User: The target is the hybrid sensory histidine kinase BarA from Rosistilla.

Target sequence: MNEEHSLRFANALKRLSGDAELLTAMASIVSDDAPEIVTELETQLQAGDTTAIVAAAHKLKGMCSTFEEGHPVSLLEDVIHSARGGAVDEARITYSRCAPEIHELLQEIANLRDG

Starting nanobody, numbered sequentially: QVQLQESGGGLVQPGGSLRLSCAASGFDIGDNVMNWVRQAPGEGREWVSSIRVFLNVTYYADSVKGRFTIARDNVKNTLYLLMDSLKSDDTAVYYCARSTGFLFWSINYIDSWGQGTQVTVSS

Computed backbone of the complex, before any changes:
Amino acid sequence: MNEEHSLRFANALKRLSGDAELLTAMASIVSDDAPEIVTELETQLQAGDTTAIVAAAHKLKGMCSTFEEGHPVSLLEDVIHSARGGAVDEARITYSRCAPEIHELLQEIANLRDG
Amino acid sequence: QVQLQESGGGLVQPGGSLRLSCAASGFDIGDNVMNWVRQAPGEGREWVSSIRVFLNVTYYADSVKGRFTIARDNVKNTLYLLMDSLKSDDTAVYYCARSTGFLFWSINYIDSWGQGTQVTVSS
């Protein structure tokens, strides 16, 4: 893990008691699994299947929360809340707002693995 | 039969702008993830940008973020890449591509390619 990556995820590293190997291992797992889960979430947002939206958004939030506890990961809670309430159009709008930043975060996580 | 045809490439000076087009036939871009991928001379293919068309969610490689804009016209079934502030490092053949998933990790998800259009940035 290089110096730039250490600064970006300093809080995540601190939560892991400075275990850079563990952080890198978790980054590898997220990078392996995230593409399919994002694809599933976007597919189900298009289909409007609220149960599947909630399930996929929960998985994505869980994977990202190790690395980022706030924005943009916190907006996935709003996607979940809207979908549980049947408000599919709200879930779509909220997701569209956060998706570019979630993608950026996932790319930053992937860079830790490659590092 | 899926077809993608790129156009709009050319020679431009550093700092210049170009707009690439990709006319799609045989499928509705509105149901798909659409992508721009580039290949510089002697290099592998590099993902540039993606759009989940139905949701209008756009994604960019770090190397082009803030300079390139992906867009679409669902009525014309056409994908666009608006390129601003062009640099010599942007010189490449640009491909339009359809995918089944996100390309920001791997181009292995591409199921259809265009023929490409050359962009050359030279002083």

All structures and outcomes here come from prediction, with nothing measured in a lab.

What does V57K+G101R+F104W do to the binder?

Reply: This candidate is expected to be a weaker binder, so the start remains the parent, the design to beat. In the parent, V57 rests on target S96, G101 grazes target T39, and F104 lies against target H103. The candidate cannot be placed reliably, so the contacts don't reveal which change hurts.

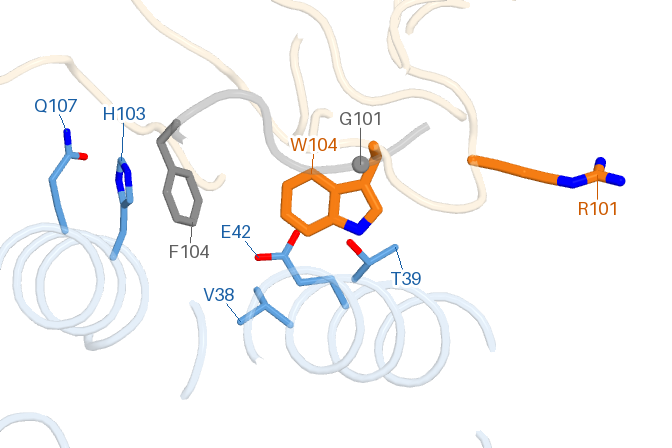
F104W and G101R overlaid on the parent's pose near target V38, T39, E42, H103 and Q107, with old side chains gray, new ones orange and target residues blue. Only one of the repeated predictions is pictured each time, with dashes for its possible hydrogen bonds; the discussion ignores those that don't recur across predictions.

User: What about G101Q+F102P+F104G?

Reply: A stronger binder is expected, and it becomes the parent. Q101 brushes target P35, E36 and T39, while P102 keeps the phenylalanine's contact with target E42 and adds T39. Position 104 lets go of target H103, which binder L103 now meets. No single change can take the credit.

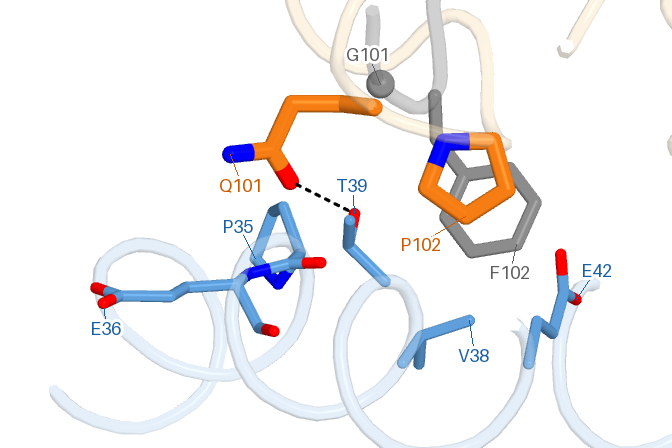
F102P and G101Q beside target P35, E36, V38, T39 and E42.

User: And W105S?

Reply: It is expected to bind more weakly, so W105 stays. The tryptophan covers target A34, P35, H103 and L106, whereas serine makes no lasting contact. Binder L103 also loses target H103, though binder V57 gains target A99. Serine is probably too small for this largely nonpolar patch.

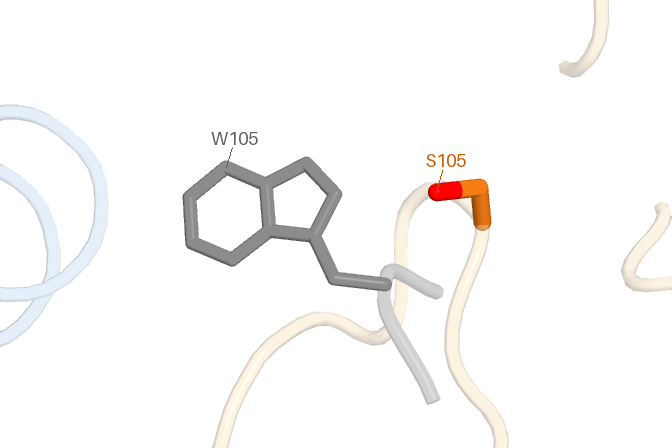
W105S, with the parent overlaid on the candidate's pose.

User: How does G104F fare?

Reply: Predicted binding is about the same, and the parent is kept. The ring reaches target H103, but binder L103 loses that residue and binder P102 loses target T39. The gain and losses may cancel.

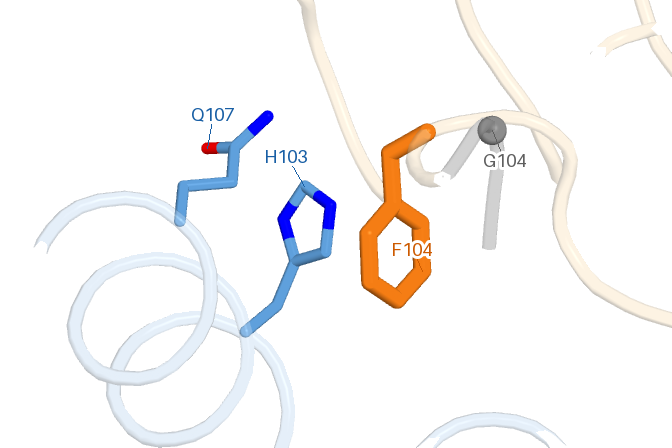
G104F near target H103 and Q107.

User: What about L103G+G104F?

Reply: This one is expected to be a stronger binder, and both changes carry forward. Position 103 gives up leucine's packing against target V38 and H103, now only skimming the histidine. F104 spreads across target H103, L106, Q107 and A110, and its backbone hydrogen-bonds to H103. Since G104F alone makes little difference, the small, flexible glycine plausibly lets the loop seat the ring against the helix.

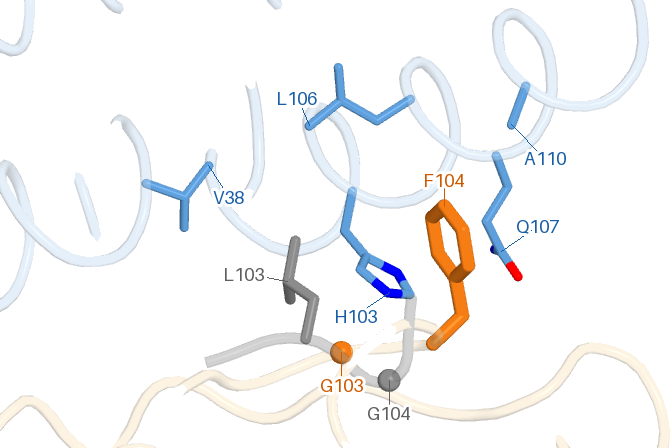
G104F and L103G with target V38, H103, L106, Q107 and A110.

User: What does R52N do?

Reply: The expectation is a stronger binder, which makes it the new parent. In CDR2, arginine's packing and salt bridge with target E42 give way to a hydrogen bond from asparagine, and binder Y59 gains a hydrogen bond to target Y95. A compact polar group may fit here better than a long charged one.

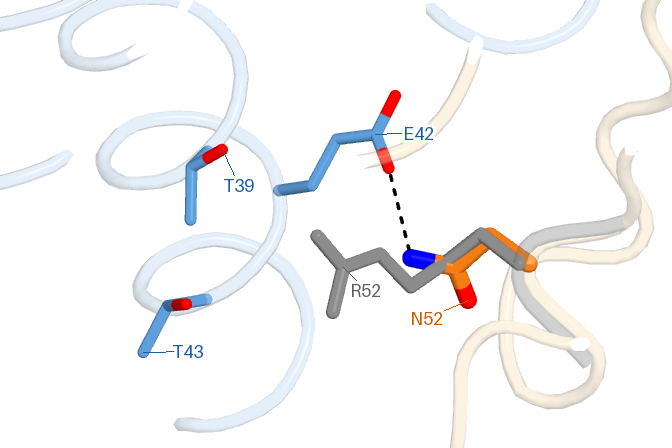
R52N beside target T39, E42 and T43.

User: And F54Q+L55E?

Reply: It is expected to be a far weaker binder and is set aside. In the parent, F54 lies against target Q46 and R92, and L55 nestles among target E42, L45, R92 and Y95. No dependable complex emerges for the candidate. Losing hydrophobic packing and putting a negative charge near E42 are both plausible causes.

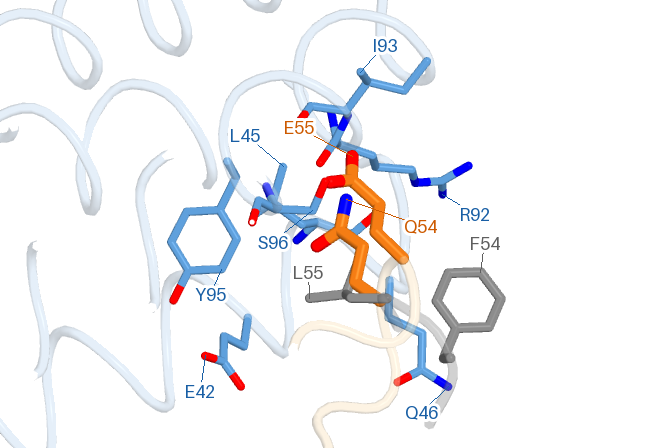
L55E and F54Q overlaid on the parent's pose near target E42, L45, Q46, R92 and Y95.

User: How about Y59H+F104N?

Reply: Much weaker binding is expected, so the parent stands. H59 still lies along target A99, P100 and H103 and hydrogen-bonds to H103, but tyrosine's bonds to target E42 and Y95 vanish. N104 leaves phenylalanine's patch and merely grazes target T39, while binder W47 loses target H103. Either change could account for the drop.

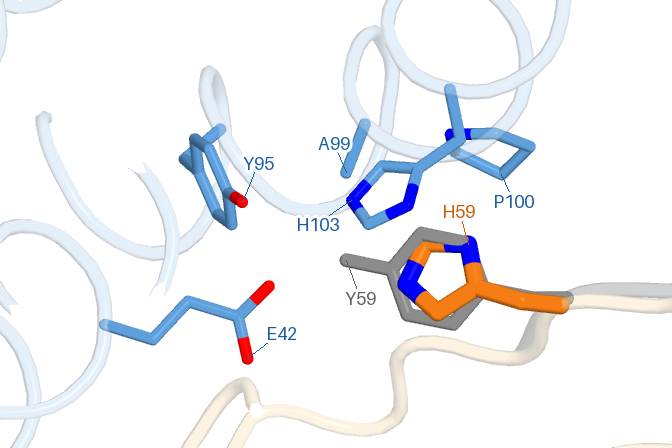
Y59H with target E42, Y95, A99, P100 and H103.

User: What happens with F54Y+L55V?

Reply: This candidate is expected to be a far weaker binder and is dropped. Its placement is too uncertain to show new contacts. Valine may fall short of leucine's niche by target L45 and Y95, or tyrosine's hydroxyl may fit poorly near target Q46 and R92.

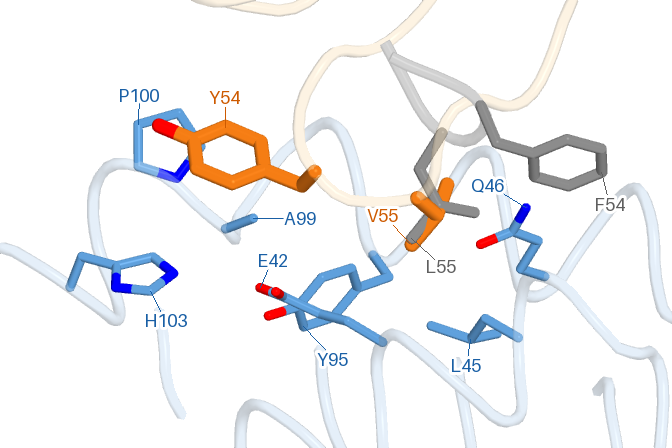
L55V and F54Y, shown with target residues including E42, L45, Q46 and Y95.

User: And Q101H+W105T?

Reply: A much weaker binder is expected, leaving the parent in place. There, Q101 leans on target P35 and T39, and W105 covers target P35, V38, H103 and L106. The candidate has no trustworthy pose. Harm from losing the large ring would agree with W105S, though Q101H may contribute.

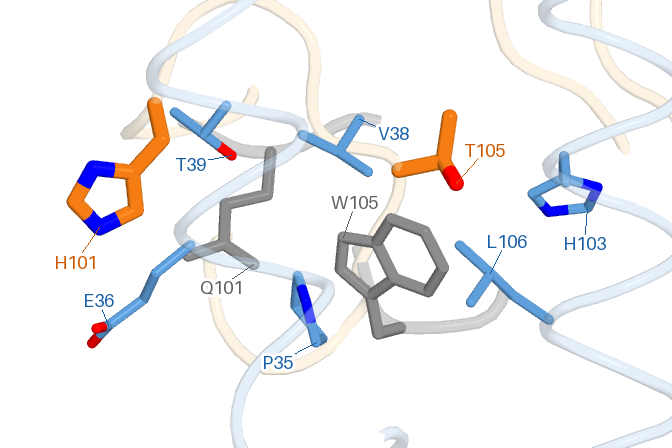
W105T and Q101H overlaid on the parent's pose near target P35, V38, T39, H103 and L106.

User: What about L55R+T58W?

Reply: It is expected to bind far more weakly, and neither change is kept. Arginine would bring a positive charge into leucine's niche beside target R92, and tryptophan adds bulk where threonine just brushes target P100. Without a reliable complex, both explanations remain guesses.

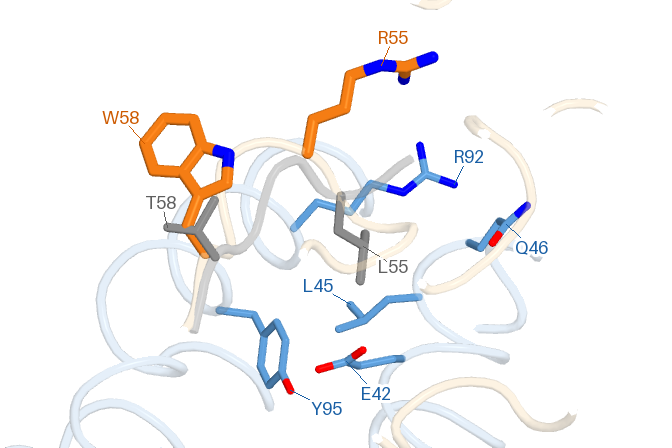
L55R and T58W overlaid on the parent's pose near target E42, L45, Q46, R92 and Y95.

User: How does D31N+P102Q do?

Reply: The candidate is expected to be a weaker binder, so the parent holds. Position 31 grazes target Q46 either way. At 102, light contacts shift from target V38, T39 and E42 to P35 and T39, and binder F104 trades target L106 for E42. Proline's rigidity may help hold CDR3 in shape, but its effect is not isolated.

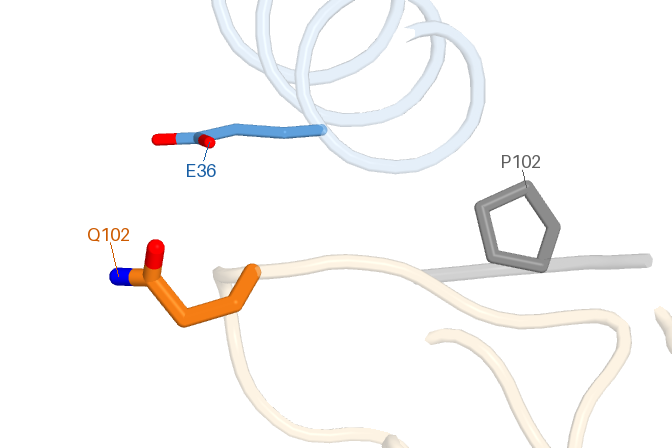
P102Q near target E36, with the parent overlaid on the candidate's pose.

User: And D31I+Y59R?

Reply: Expected binding is far weaker, and the pair is discarded. The candidate finds no convincing position on the target. In the parent, D31 hardly reaches target Q46, whereas Y59 supplies ring packing and hydrogen bonds to target E42 and Y95, making Y59R the likelier cause.

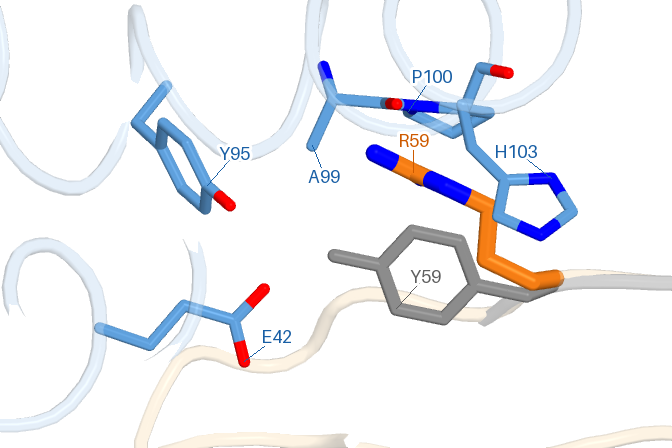
Y59R overlaid on the parent's pose near target E42, Y95, A99, P100 and H103.

User: What does G30S+W105Y give?

Reply: It is expected to be a weaker binder and does not replace the parent. Position 30 makes no lasting contact in either form. Y105 rests against target E42 and hydrogen-bonds to it, abandoning tryptophan's contacts with target P35, V38, H103 and L106. The new bond apparently cannot make up for that coverage.

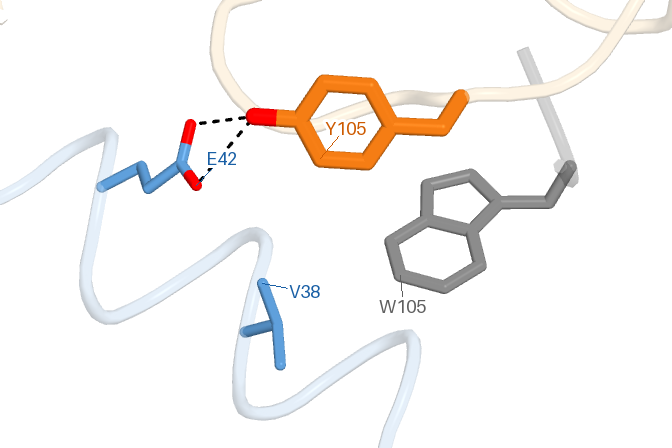
W105Y near target V38 and E42, with the parent overlaid on the candidate's pose.

User: How about N52M+Q101Y?

Reply: A far weaker binder is expected, so the parent is unchanged. Methionine cannot reproduce asparagine's hydrogen bond to target E42, and tyrosine may crowd glutamine's spot by target P35 and T39. The modelled complex is too uncertain to confirm either idea.

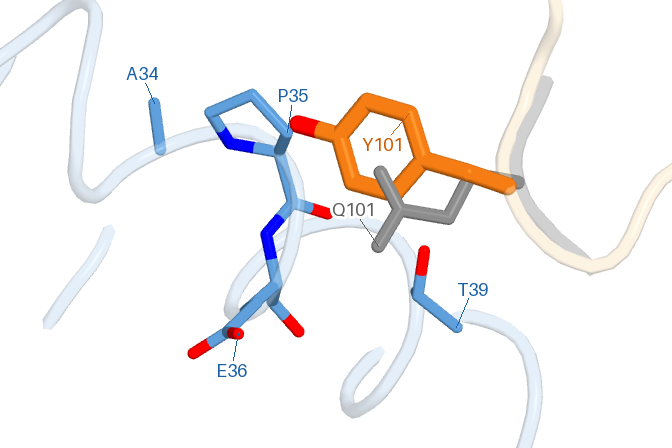
Q101Y overlaid on the parent's pose near target A34, P35, E36 and T39.

User: And F54Y+F104Y?

Reply: This candidate is expected to bind much more weakly and is not kept. Each ring gains a hydroxyl, one where the parent meets target Q46 and R92, the other where it meets target H103, L106, Q107 and A110. Burying these groups could be costly, but no reliable pose shows it. F54Y also appears in another poor candidate, though never alone.

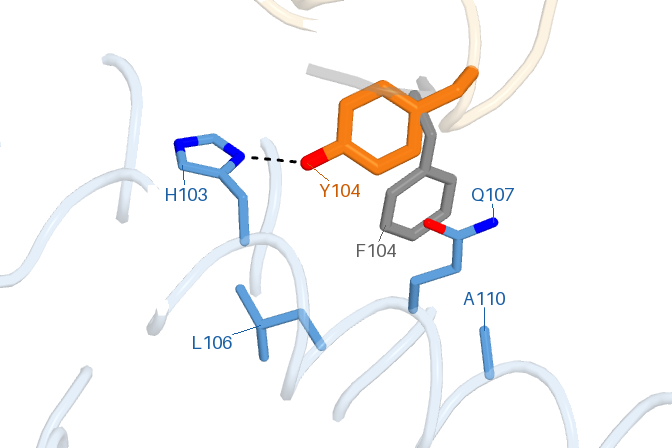
F104Y with target H103, L106, Q107 and A110.

User: Which design ranks highest overall?

Reply: The parent established by R52N: QVQLQESGGGLVQPGGSLRLSCAASGFDIGDNVMNWVRQAPGEGREWVSSINVFLNVTYYADSVKGRFTIARDNVKNTLYLLMDSLKSDDTAVYYCARSTQPGFWSINYIDSWGQGTQVTVSS

It differs from the start by R52N+G101Q+F102P+L103G, with F104 back in place. It is expected to be a far stronger binder than the start, and its interface is predicted with confidence.

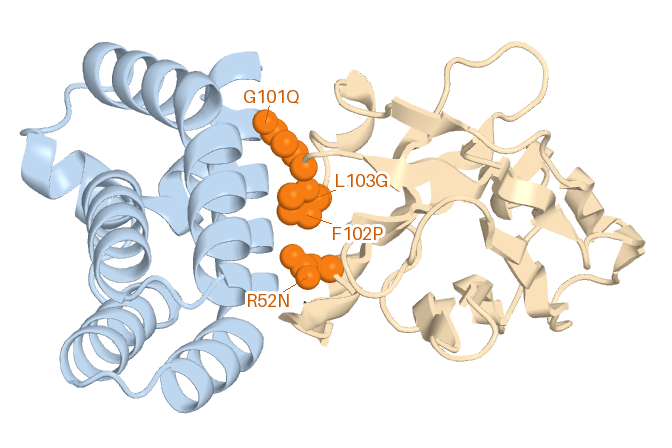
The whole final complex, with the target pale blue, the binder pale orange and side chains that differ from the start as orange spheres.

User: What does this target want from a binder?

Reply: The predictions favor hydrophobic side chains laid against its helices, with neutral hydrogen-bond donors around target E42. In CDR3, that means F104 across target H103, L106, Q107 and A110, and W105 over target P35, V38, H103 and L106. Glycine at binder position 103 appears to let F104 settle, while Q101 and P102 are supported only as part of a combined change.

In CDR2, the predictions favor asparagine over arginine at 52, alongside Y59 bonding to target E42 and Y95, and nonpolar F54 and L55 beside target R92. Binder V57 adds packing against target Y95, S96 and P100. From the framework, W47 meets target H103 and K65 forms a salt bridge with target E104.

The predictions argue against shrinking W105. Candidates with charged or shorter residues at 55, more polar ones at 54 or 104, or replacements for Y59 also fare badly, though those changes always come paired with another, so their individual costs are uncertain.